Substitutions in a minibinder against a SiaC family protein

We start with a 94-residue minibinder that lays its first helix against a mostly helical surface of its target, a SiaC family regulatory phosphoprotein domain-containing protein from Cytophagales. The structures are computed rather than measured, so take every effect on binding as a prediction.

The target sequence is: MKSIFIKQTNKSPEVNFNYDTGELKITGNSLVQNSYEFYTPLLEWIDDYVRAPKAKNTKVYIKVVYFTTDASGFFIKILKRLEQLAMANHLVIIKWYYEEGDVDMRETISMFKSLVPQLNLEPIVVKEVF

The starting design is: SEYFPFMFLKALLALEGVDMFEGSLSEVTDEEFDEVLEKYPDLIVKFVKVKGIKDVSSFLPPEEELSSEEDKEKYEKLKKKLEEFLKKYEEKNN

The predicted pose of the binder on its target:
Amino acid sequence: MKSIFIKQTNKSPEVNFNYDTGELKITGNSLVQNSYEFYTPLLEWIDDYVRAPKAKNTKVYIKVVYFTTDASGFFIKILKRLEQLAMANHLVIIKWYYEEGDVDMRETISMFKSLVPQLNLEPIVVKEVF
Amino acid sequence: SEYFPFMFLKALLALEGVDMFEGSLSEVTDEEFDEVLEKYPDLIVKFVKVKGIKDVSSFLPPEEELSSEEDKEKYEKLKKKLEEFLKKYEEKNN
Repeated sequence: MKSIFIKQTNKSPEVNFNYDTGELKITGNSLVQNSYEFYTPLLEWIDDYVRAPKAKNTKVYIKVVYFTTDASGFFIKILKRLEQLAMANHLVIIKWYYEEGDVDMRETISMFKSLVPQLNLEPIVVKEVF
Repeated sequence: SEYFPFMFLKALLALEGVDMFEGSLSEVTDEEFDEVLEKYPDLIVKFVKVKGIKDVSSFLPPEEELSSEEDKEKYEKLKKKLEEFLKKYEEKNN
């Protein structure tokens, strides 16, 4: 199974899903017009990864200051797949970084956490995400 | 924020395989909407109480952005479903 790397643009995050290490990273803002087109290949990769992960542990790092409401459905679908992996005795740790004072992102992470209660989703407050 | 309930509903629909892109209400059937209300009643009610939501229209796209009569009719139907759902839940727990 191949790793995915997508270079960051003004409208889309960098994506680095490493199959060998189990380190999955999304960095940057999601302003893409077609969230379905951008995120569907990533969701398919996650489906394949959770069926047969190579790494013993999965570590996810999310550094996003803004994403569209259309992208929110995609993020929750990924988190739900990772929750299934965590329930199968695989260590999954997700660190979602947000800026101090970003009430909207803090509450968004809290909402996602309520939808994936078996997942270790850790909100990490920082002064600056980027 | 006022968009937060809308984002929450879109996330629940997405979990049920329904993608309401750009607020298109015609992409959601009555049965799909009912299924969300039936599967996630406690989460929806908790969200309403914690956020102090008084007008369920905040879960739906802004009415002024609806472009067709079909979407306007769907909007009113879904709004009624949300109102009835919350009233029924309140009565059951009182």

Along that helix, the binder's Phe4, Met7 and Phe8 gather around target Met111, while its Leu15 rests against target Ile76, Lys80 and Leu115. Salt bridges join binder Lys10 to target Asp70, binder Asp19 in the following loop to target Lys77, and binder Lys51 in the third helix to target Glu107. Each trial modifies the best binder so far, which we call the reference.

Trial 1 combines F8L, A14P, F21R and L43M, and scores far below the starting design. No reliable bound arrangement emerges. Proline may distort the first helix where Ala14 meets target Gly73, and the binder loses aromatic rings against target Met111 and Tyr36, but we cannot separate these effects.

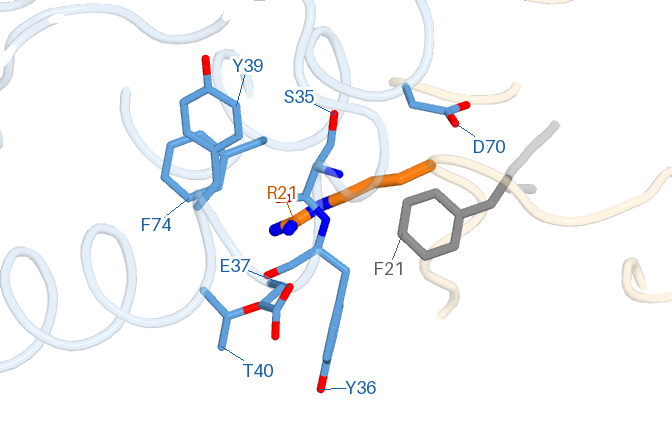
F21R, laid onto the earlier design's pose near target Tyr36, Asp70 and Phe74, with the old side chain gray, the new one orange and target residues blue. Only one of the repeated predictions is pictured each time, with dashes for its possible hydrogen bonds; the text follows the consensus of the predictions, so the two can differ.

Trial 2, with K10S, D19G, L43V and K51L, ranks far lower than the reference. The binder's position becomes uncertain. Its salt bridges to target Asp70, Lys77 and Glu107 are removed together, which suggests that charge pairing helps hold it in place.

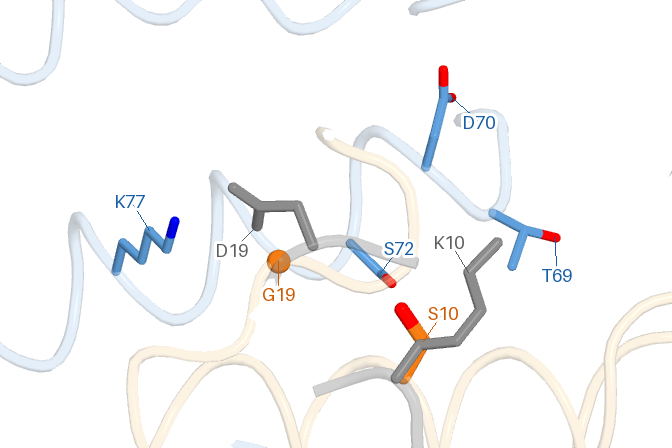
K10S and D19G, with target Thr69, Asp70 and Lys77.

In trial 3, K51Y alone scores below the reference. Tyrosine cannot replace lysine's salt bridge to target Glu107, and the model no longer settles on a pose. The starting design seems to depend on that pairing.

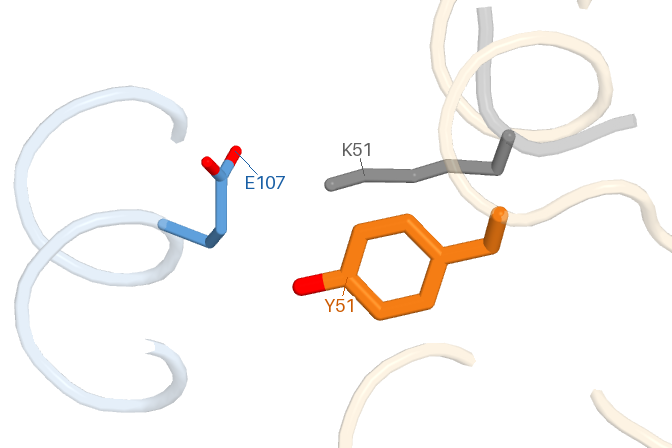
K51Y beside target Glu107.

Trial 4 makes F4L and ranks far higher. Leucine touches the same target residues as phenylalanine: Glu107, Thr108 and Met111. Nearby, binder Tyr3 and Met7 gain contact with target Thr69, so the smaller hydrophobic side chain may let the helix seat more snugly. This becomes the reference.

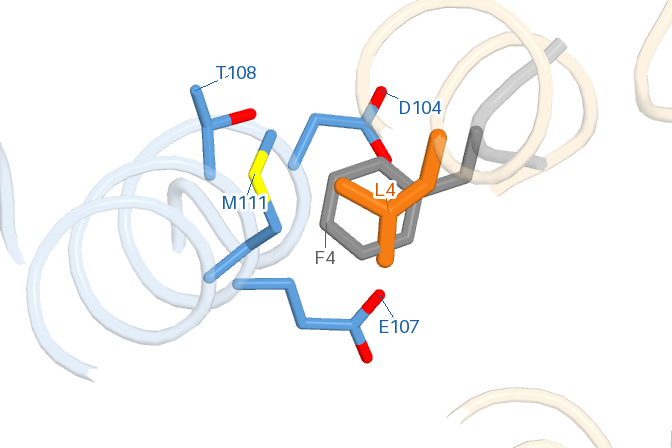
F4L among target Glu107, Thr108 and Met111.

Trial 5 brings Y3N, F8Q, D19G and F21M, and the result scores far below the reference. It cannot be placed with confidence. Aromatic rings that met target Thr69, Met111 and Phe74 are gone, as is the bridge to target Lys77, and any of these losses could contribute.

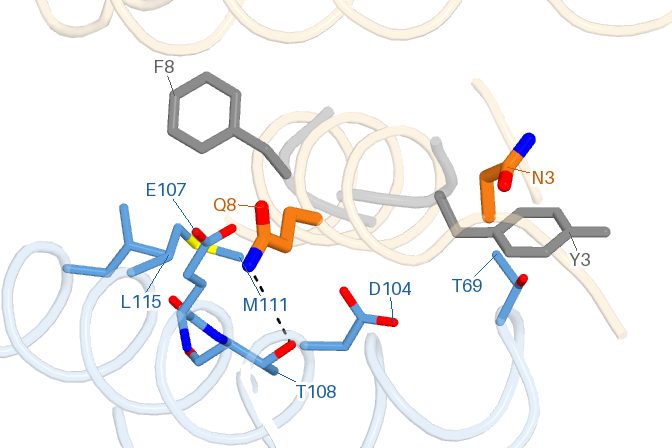
F8Q and Y3N, with target Thr69, Met111 and Leu115.

With A11S, trial 6 ranks lower. Alanine and serine both sit against target Ile76, so the contacts leave this unexplained. Perhaps a hydroxyl suits that hydrophobic neighbor poorly, or serine makes the first helix less stable.

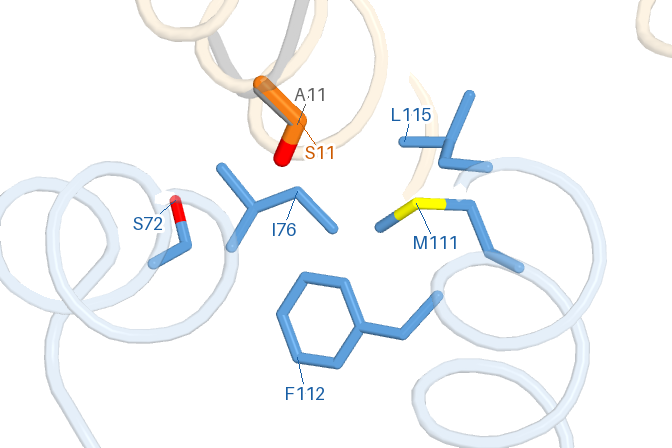
A11S near target Ser72, Ile76 and Phe112.

Trial 7 joins F6Y, A11S, F21Y and V50T, and scores above the reference. The contacts offer no clear reason. Binder positions 6 and 11 still meet target Thr69 and Ile76, position 21 keeps target Asp70 but loses Phe74, and position 50 has no lasting contact. Binder Ala14 also loses touch with target Lys77, and binder Glu22 drops its backbone hydrogen bond to target Asp70. Since A11S alone ranks lower, the other substitutions presumably compensate. All four are carried forward.

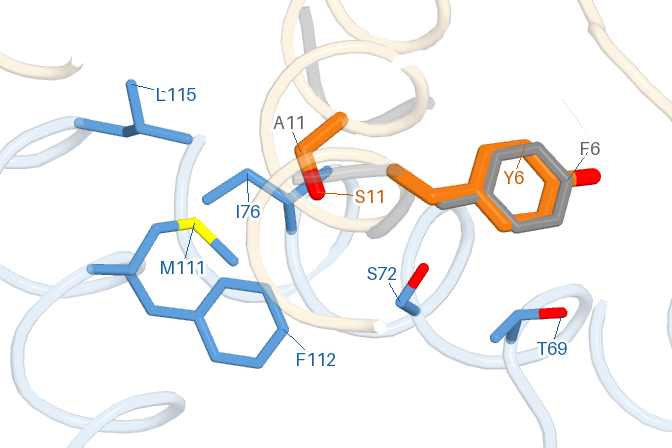
A11S and F6Y, with target Thr69, Ser72 and Ile76.

Y6F, F8R, D19M and E22Q make up trial 8, which ranks far lower. There is no dependable pose to inspect. Plausibly, arginine's charge is unwelcome where binder Phe8 covered target Met111, and the methionine replacing binder Asp19 cannot form a salt bridge with target Lys77.

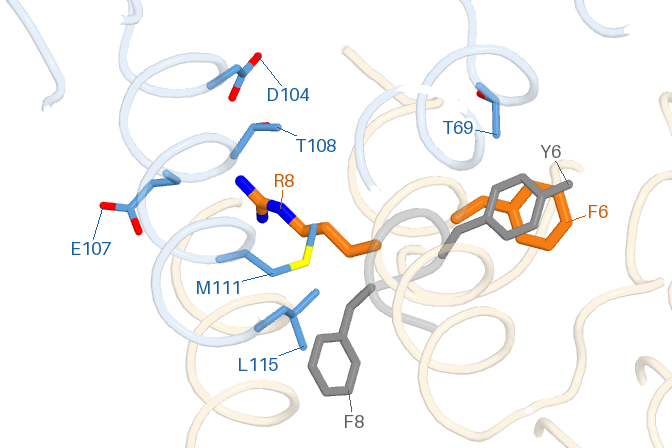
F8R and Y6F, with target Thr69, Glu107 and Met111.

Trial 9, S58K, scores about level with the reference. Neither side chain at this loop position makes lasting contact with the target. Binder Ala14 regains target Lys77, to no evident benefit, and we keep the serine.

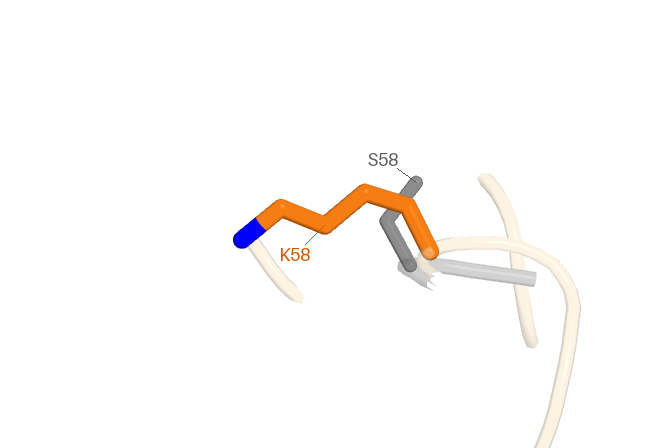
S58K, with no target residue close enough to draw.

In trial 10, S1K, F8W, D19Q and Y21K together score far below the reference. The placement is again unresolved. The original side chains met target Asp104, Met111, Lys77 and Asp70, respectively. Tryptophan may be too bulky and the salt bridge may be missed, and adding lysines near acidic target residues does not rescue the combination.

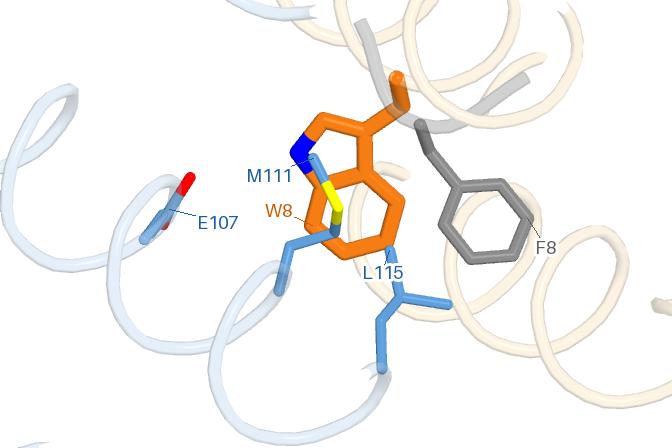
F8W near target Glu107, Met111 and Leu115.

Trial 11 returns to K51Y and ranks about the same as the reference, which stays unchanged. Here binder Lys51 only grazes target Glu107, and tyrosine lies against that residue. Unlike in trial 3, there is no salt bridge to lose, which probably explains why the same substitution is now tolerated.

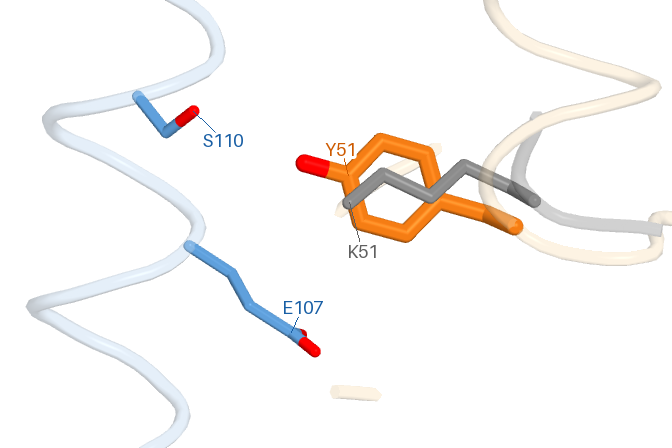
K51Y beside target Glu107 and Ser110.

Trial 12 combines E2K, E27K, K51Y and L78F, and ranks higher. Binder Tyr51 again lies against target Glu107, while loop positions 2 and 27 and fourth-helix position 78 make no consistent target contact. Elsewhere, binder Lys10 gains a hydrogen bond to target Thr69, and binder Ala14 and Tyr21 pick up target Lys77 and Tyr36. Because K51Y alone makes little difference, the others may act indirectly, through overall charge or internal packing. All four enter the reference.

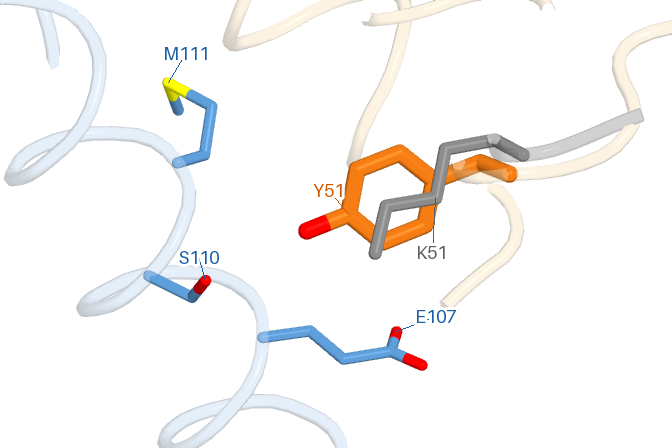
K51Y with target Glu107, Ser110 and Met111.

L12Y, in trial 13, scores far below the reference. Both side chains only brush target Leu115. Binder Met7 gains target Phe67 and Met111, and binder Ser11 gains a hydrogen bond to target Ser72, but binder Ser1 loses its backbone hydrogen bond to target Glu107. The larger ring may shift the first helix, though these contacts hardly account for so large a drop.

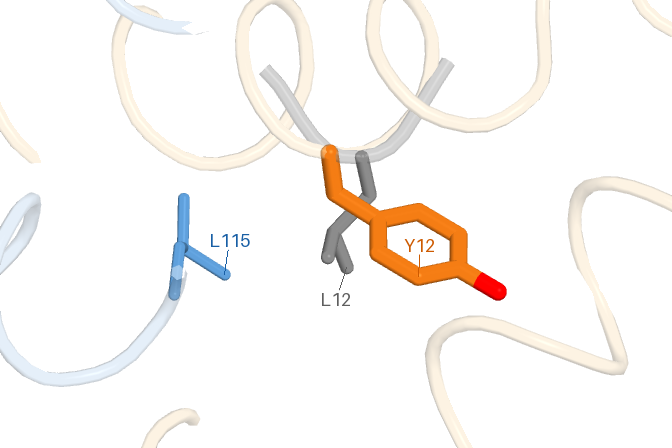
L12Y beside target Leu115.

Trial 14 makes F47K and ranks lower. Phenylalanine reaches from the third helix to target Met111, whereas lysine hydrogen-bonds to target Ser114. Binder Met7 trades target Thr69 for Met111, binder Leu15 gains target Leu115, and binder Tyr51 leaves target Glu107. A polar bond seems a poor exchange for aromatic cover over the methionine.

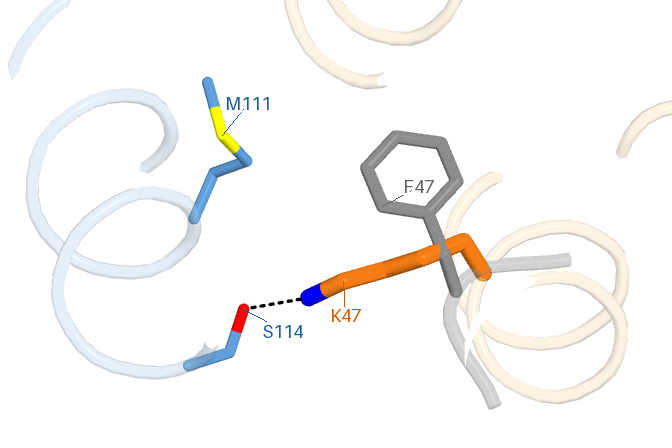
F47K with target Met111 and Ser114.

For trial 15 the substitutions are S1N, Y6R, L12F and E22R, and the design ranks far lower. No trustworthy pose results. Replacing binder Glu22 removes a like charge near target Asp70, but any benefit is apparently outweighed. The cost may lie in disturbing binder Ser1 at target Asp104 and Glu107, removing the ring at target Thr69, or enlarging binder position 12.

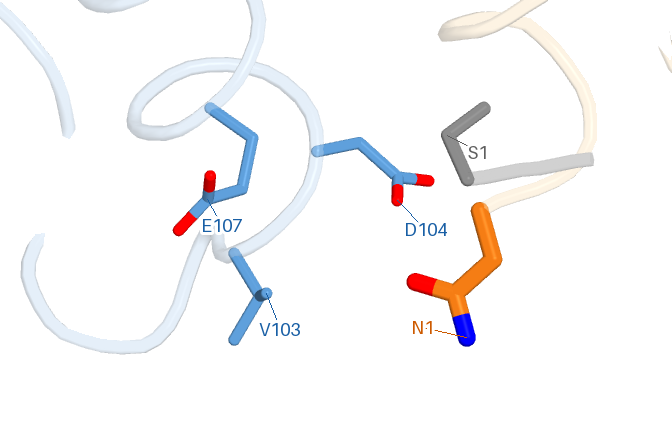
S1N near target Val103, Asp104 and Glu107.

Trial 16 introduces M7R, L15F, D19E and Y51F, and scores far below the reference. How it would dock is unclear. Arginine puts a charge where binder Met7 met target Thr69 and Ser72, phenylalanine at 15 may crowd target Ile76 and Lys80, and glutamate lengthens the side chain paired with target Lys77. No single cause can be isolated.

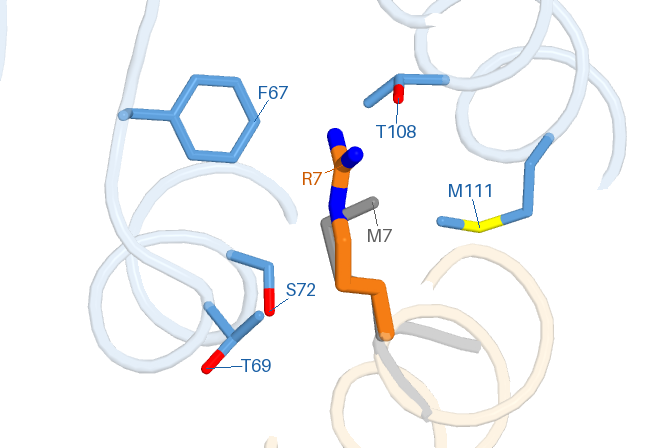
M7R, laid onto the earlier design's pose among target Phe67, Thr69, Ser72 and Met111.

The best design overall comes from trial 12 and ranks far higher than the start in predicted binding. It carries E2K, F4L, F6Y, A11S, F21Y, E27K, V50T, K51Y and L78F, and its interface is modeled with confidence.

Its sequence is: SKYLPYMFLKSLLALEGVDMYEGSLSKVTDEEFDEVLEKYPDLIVKFVKTYGIKDVSSFLPPEEELSSEEDKEKYEKFKKKLEEFLKKYEEKNN

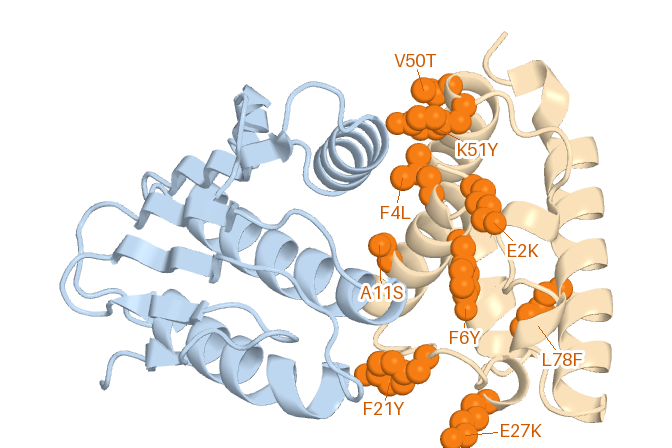
The final complex, with the target pale blue, the binder pale orange and side chains that differ from the start as orange spheres.

So what does this target want? The predictions favor hydrophobic cover over target Met111, supplied by binder Leu4, Phe8 and Phe47. The clearest evidence is for leucine over phenylalanine at 4, and phenylalanine over lysine at 47. The favored binder also sets Tyr6 and Met7 against target Thr69, small side chains at 11 and 14 against target Ile76 and Gly73, its Leu15 against target Ile76, and its Tyr21 against target Tyr36. Around these, binder Lys10 and Asp19 pair with target Asp70 and Lys77, while binder Ser1 and Tyr51 meet target Glu107. Most of these positions change only in groups, so their individual needs are less certain.

The predictions argue against tyrosine at binder position 12, and against combinations that put proline or new charges into the first helix's hydrophobic face or strip away salt bridges. At position 51, they accept tyrosine only once lysine's salt bridge is already gone.